How does a binder cover a surface where oily side chains sit among carboxylates and exposed loop backbone? It has to bury the first without leaving the others short of polar partners. That is the problem facing a nanobody at this site on nucleoside 2-deoxyribosyltransferase from Campylobacterales.

Target sequence: MPTGYSFKKNEVFIGMQFKDMDDIYEVLKKSCEENGLNATRVDELVNAGSIIDDIEKLIEEAEFIIIDLSHSNPNVYYELGYAFGAENRAEDILLLAKEGTELHFDVKHRRVLFYKDAYDLQKQLKAKLPKFIEDGRK

Starting nanobody: QVQLVESGGGLVRTGGSLRLSCAASGSDVDIVIAKWYRQAPGLQREWIATITRSGRTEYASSVEGRFTGSRENEETVYLYLNNLEPEDTAVYYCEVFIYDTMDIYWGQGTQVTVSS

Every structure and every change in binding here comes from computation, not experiment. Residues are numbered sequentially along each chain, without an antibody numbering scheme. Each design is compared with its parent, the best design so far.

## Arg53 and Ser54

What happens when CDR2 takes R53K+S54R? The design is inferior by the score, and the parent stays. In the parent, Arg53 lies against target Phe18 and Asp43 and forms a salt bridge with Asp22, while the binder's Ser54 hydrogen-bonds to Asp43. Extra positive charge might seem to suit this acidic patch, but the variant cannot be placed reliably, so the cause is uncertain.

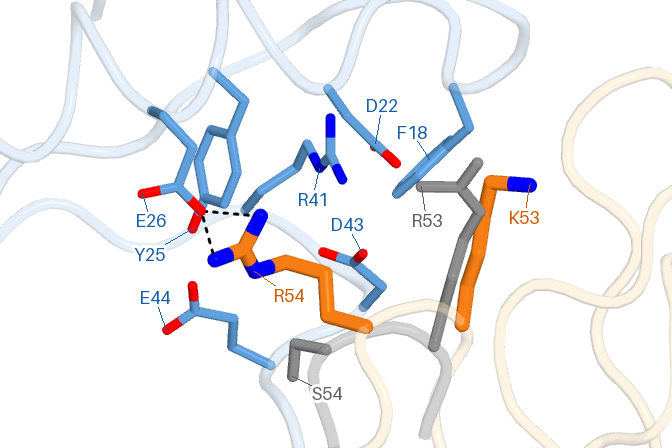
R53K+S54R near target Phe18, Asp22, Arg41 and Asp43, with old side chains gray, new ones orange and target residues blue. Dashes in these pictures mark polar contacts in a single prediction; only those that persist from model to model count as bonds in the text.

## Tyr99

How does Y99S fare in CDR3? It is superior by the score and becomes the parent. Tyr99 contacts target Phe18, Asn75, Val76 and Glu79, whereas serine only grazes Gln17, Phe18 and Lys19. That local loss does not explain a gain. A shift in the interface may: binder Lys35 gains a salt bridge to target Asp54, and binder Glu95 a hydrogen bond to the target's Ile51 backbone, although CDR2 loses some contacts.

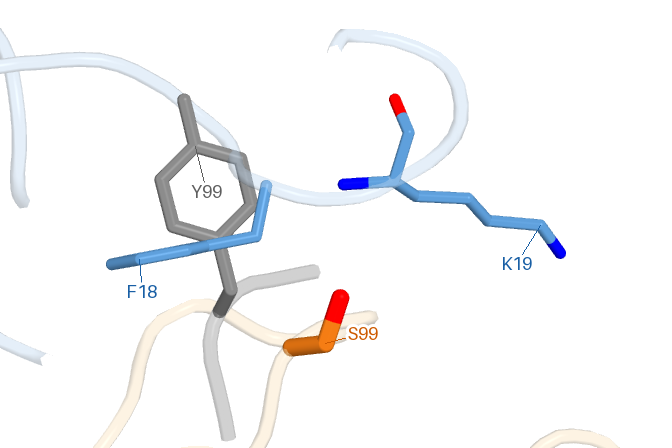
Y99S beside target Phe18 and Lys19, with the old binder laid onto the new pose.

## Glu95

What does a large aromatic do at the base of CDR3, in E95W? By the score it is far inferior, so glutamate stays. Glu95 rests against target Ser50 and Ile51 and hydrogen-bonds to the latter's backbone. Tryptophan cannot accept that bond and may be too bulky, though no dependable pose confirms this.

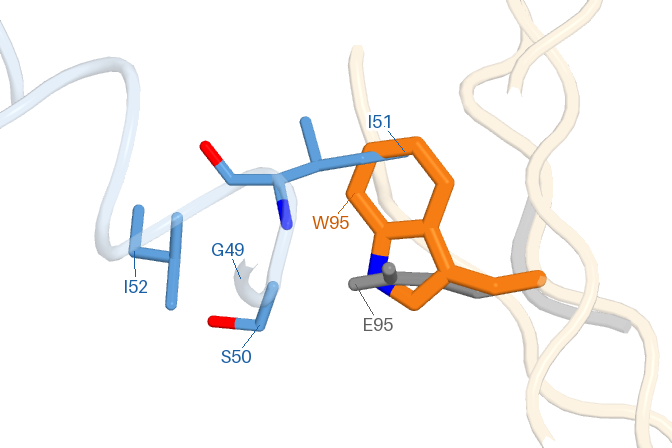
E95W laid onto the parent's pose, beside target Gly49, Ser50, Ile51 and Ile52.

## Arg53, Arg56 and Phe97

Suppose charges and rings trade places, in R53Y+R56F+F97K? The result is far inferior by the score and is dropped. The parent's Phe97 sits against target Phe18, Val42 and Ile51, an oily setting unlikely to suit lysine, and its Arg56 donates a hydrogen bond to the target's Glu44 backbone, which a phenyl ring cannot. With no trustworthy pose, no single substitution can be blamed.

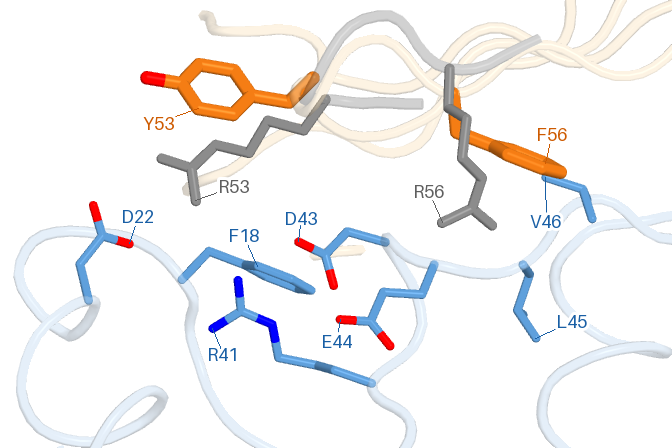
R53Y and R56F laid onto the parent's pose, near target Arg41, Asp43 and Glu44.

## Thr52, Phe97 and Ile104

What about T52A+F97Y+I104F, which leaves charge alone? This design is inferior by the score, and the parent stands. Binder Thr52 only brushes the target, while Phe97 and Ile104 both lean on target Ile51. Larger side chains may crowd that patch, but the variant's placement is uncertain and the effects cannot be separated.

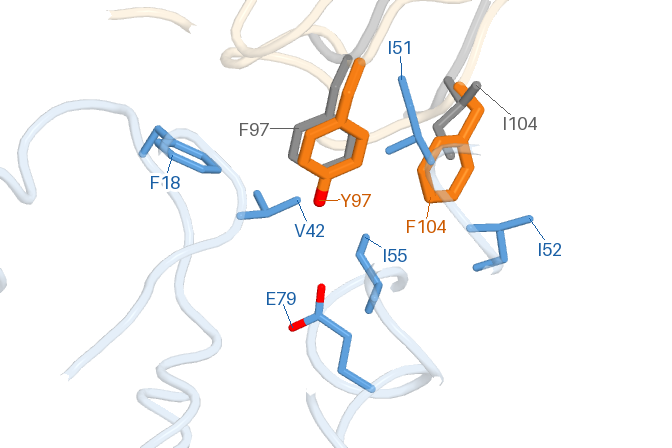
F97Y and I104F near target Phe18, Val42, Ile51 and Ile52.

## Arg56, Glu58 and Met102

Where does R56K+E58N+M102F lead? To a design superior by the score, and all three substitutions carry forward. Lys56 lies along target Glu44, without arginine's bond to its backbone. Asn58 keeps the contact with target Val46 and adds a hydrogen bond to its backbone, a natural job for an amide. Phe102 gives up methionine's contacts with target Gln17, Phe18 and Asn73, stays on Asn75, and reaches Ile52, Pro74 and Tyr78, suitable company for a ring. Any of these may contribute.

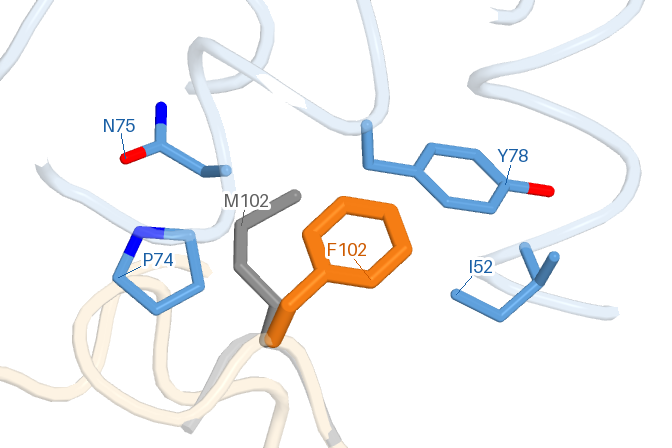
M102F among target Ile52, Pro74, Asn75 and Tyr78, with the old binder laid onto the new pose.

## Ser99 and Phe102

How do two tyrosines, S99Y+F102Y, compare with this parent? They are superior by the score, and both are kept. Ser99 now touches target Phe18 and Asn75; Tyr99 extends to Val76 and Glu79 and hydrogen-bonds to both. Tyr102 leaves target Ile52 and Pro74, retains Asn75 and Tyr78, and also bonds to Glu79. Hydroxyls meeting a carboxylate plausibly help. Since removing Tyr99 is favored earlier, either its value depends on its neighbors or Tyr102 supplies the gain.

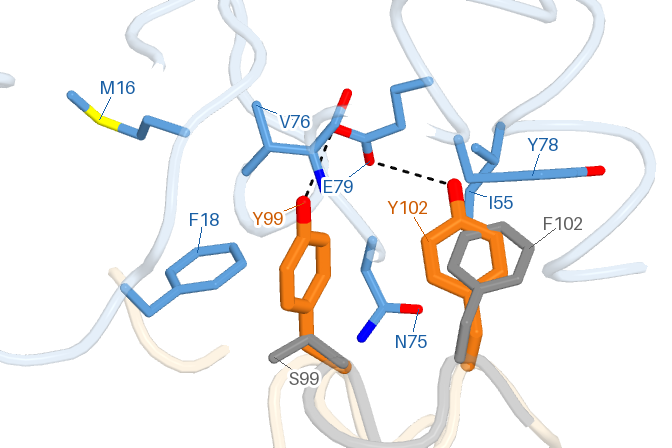
S99Y+F102Y against target Phe18, Asn75, Val76, Tyr78 and Glu79.

## Glu95 revisited

Does the one methylene removed by E95D matter? It does: the design is inferior by the score and is set aside. Glu95 reaches target Ile51, which aspartate scarcely meets. The charge is the same, so reach seems to count, although contacts made by binder Lys35 and Thr50 also shift.

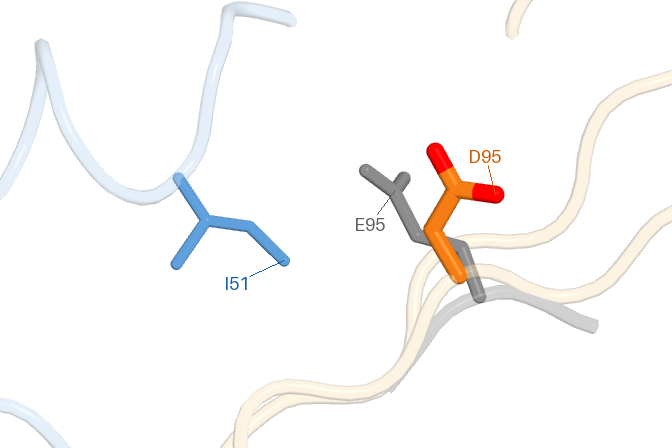
E95D beside target Ile51.

## Thr52

What follows from deleting a side chain, with T52G? Glycine proves superior by the score and joins the parent. Thr52 has been touching target Asp43 and bonding to its backbone; Gly52 hardly reaches Asp43 or Val46. Elsewhere, binder Ile33 gains target Val42, and Thr50 replaces Lys35 as the binder's partner for the target's Asn47 backbone. Perhaps the freed space lets the surfaces settle together.

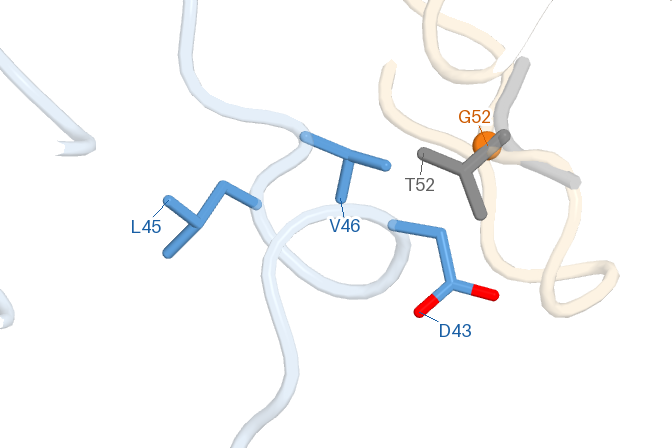
T52G near target Asp43, Leu45 and Val46.

## The binder's Ile51

And next door, what does I51M do? It is about level by the score, so isoleucine stays. Either residue makes only glancing contact with target Val46, which suggests that this side chain has little part in the interface.

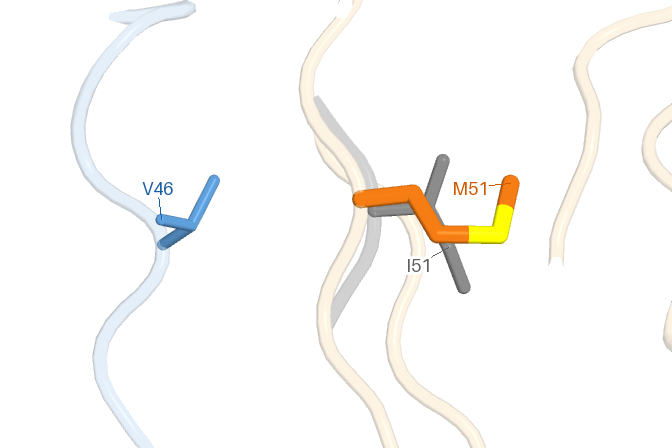
I51M near target Val46.

## Asp28 and Thr50

What comes of D28S+T50F? The pair is far inferior by the score and is discarded. Binder position 28 has no lasting target contact before or after. Phe50 touches target Leu45 and Val46 but loses threonine's hydrogen bond to the Asn47 backbone, and binder Ser54 loses contacts with target Asp43. The ring is the likelier cause, though it is not tested alone.

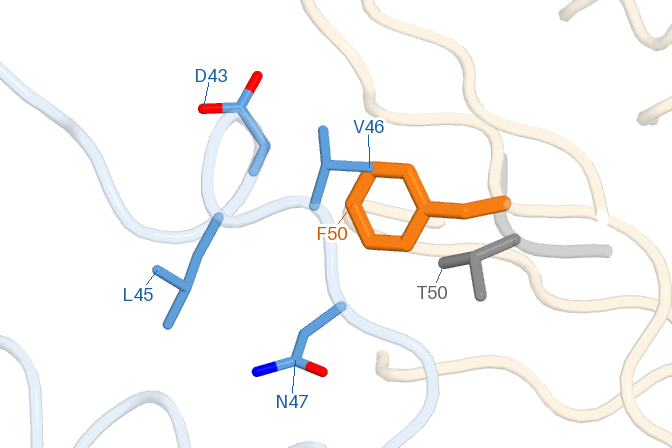
T50F against target Asp43, Leu45, Val46 and Asn47.

## Methionine at position 50

How does a flexible chain fare there, in T50M? By the score it is far inferior, and threonine remains. Methionine touches target Val46 and Asn47 but lacks the hydrogen bond to the Asn47 backbone. This substitution stands alone, so threonine's hydroxyl, its small size, or both appear important.

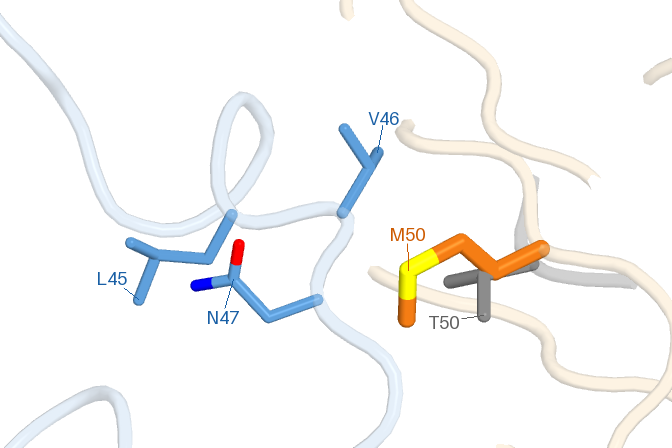
T50M beside target Leu45, Val46 and Asn47.

## Tyrosine at position 50

What if the replacement has its own hydroxyl, as in T50Y? It too is far inferior by the score, leaving the parent unchanged. Tyr50 bonds to the backbone of target Asp43 and Leu45 instead of Asn47, while binder Val32 and Ser54 stop packing against Asp43. All three replacements are larger than threonine and lose the Asn47 bond, suggesting that a hydroxyl must sit on a short side chain here.

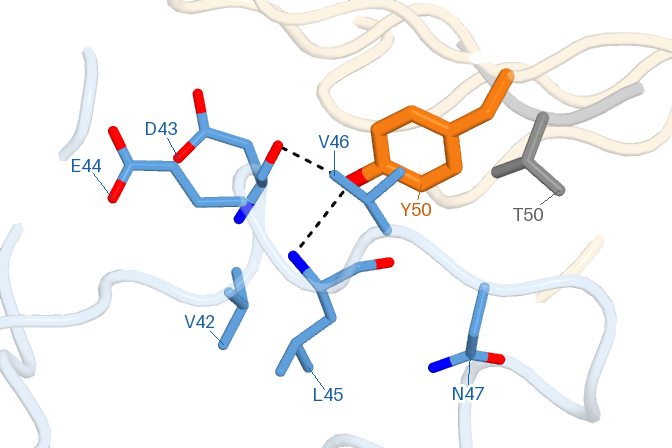
T50Y along the target stretch from Val42 to Asn47.

## Ile33, Lys35 and Ile104

Which way does I33Y+K35L+I104E go? It comes out far inferior by the score, and none of it is kept. Tyr33 trades target Val42 for Leu45, Val46 and a bond to the Asn47 backbone. Glu104 bonds to target Ser50 and Ile51 but gives up Ile52. Leu35 cannot make lysine's hydrogen bonds to the backbone of target Ala48 and Gly49. The new bonds apparently fail to repay the losses, though the blame cannot be divided.

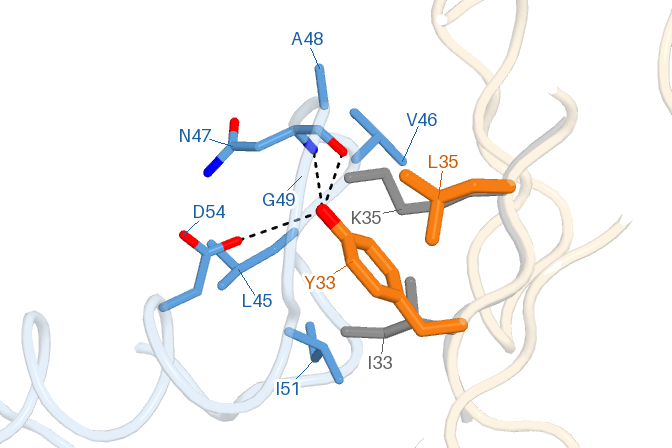
I33Y and K35L near target Val46, Asn47, Ala48, Gly49 and Ile51.

## Val32

What does one more carbon bring, in V32L? A design inferior by the score, so valine stays. Leucine keeps target Phe18 and Asp43 and adds Val42. However, binder Phe97 loses that same Val42, Glu95 loses target Ile51, and Lys56 loses its salt bridge with target Glu44. The larger residue may gain its contact by displacing others.

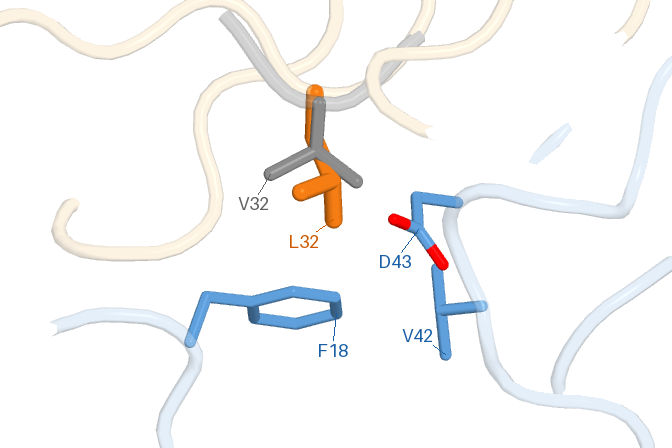
V32L against target Phe18, Val42 and Asp43.

## Lys56 and Asn58

How does K56N+N58L compare? It is inferior by the score and is not adopted. Asn56 bonds to the backbone of target Glu44 but cannot form lysine's salt bridge. Leu58 touches target Val46 and Asn47 without asparagine's bond to the Val46 backbone. Either polar loss could matter, as could the contacts that binder Ser54 loses with target Asp43.

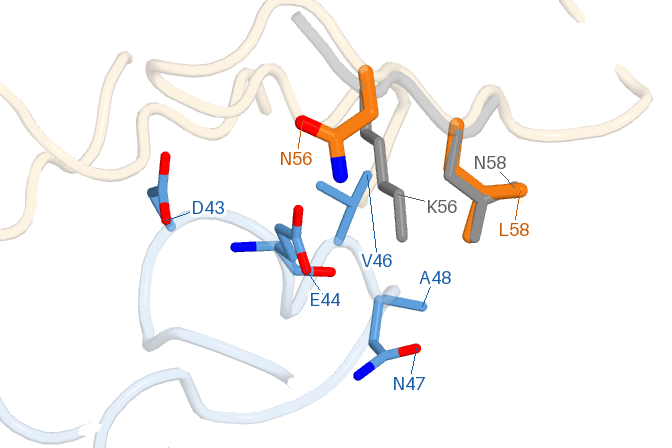
K56N+N58L near target Asp43, Glu44, Val46 and Asn47.

## What the target wants

The best design carries T52G+R56K+E58N+M102Y, with Tyr99 restored. It is far superior to the start by the score, and its interface is predicted with confidence.

Final nanobody: QVQLVESGGGLVRTGGSLRLSCAASGSDVDIVIAKWYRQAPGLQREWIATIGRSGKTNYASSVEGRFTGSRENEETVYLYLNNLEPEDTAVYYCEVFIYDTYDIYWGQGTQVTVSS

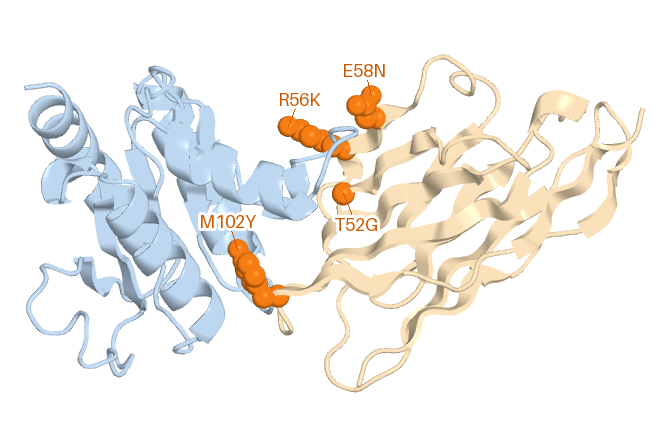
The final complex, with the target pale blue, the binder pale orange and side chains that differ from the start as orange spheres.

So what do the predictions favor? Over the oily patch of target Phe18, Val42, Ile51, Ile52 and Ile55, they favor fitted hydrophobic residues: binder Val32, Ile33, Phe97 and Ile104, with Glu95 long enough to reach the edge. Around target Asn75 and Glu79, they favor the binder pair Tyr99 and Tyr102, whose rings pack while their hydroxyls meet the carboxylate.

Along the exposed backbone from target Val46 to Gly49, they favor polar partners, namely binder Lys35, Asn58 and especially the small Thr50, with glycine nearby at position 52. The target's acidic Asp22, Asp43 and Glu44 are met by binder Arg53, Ser54 and Lys56, although these positions are varied only in combinations.

The predictions disfavor bulk at binder position 50, leucine at 32, and either aspartate or tryptophan at 95. Less certainly, they disfavor charge at 97 or 104, and hydrophobic residues in place of the hydrogen-bonding ones at 35, 56 and 58.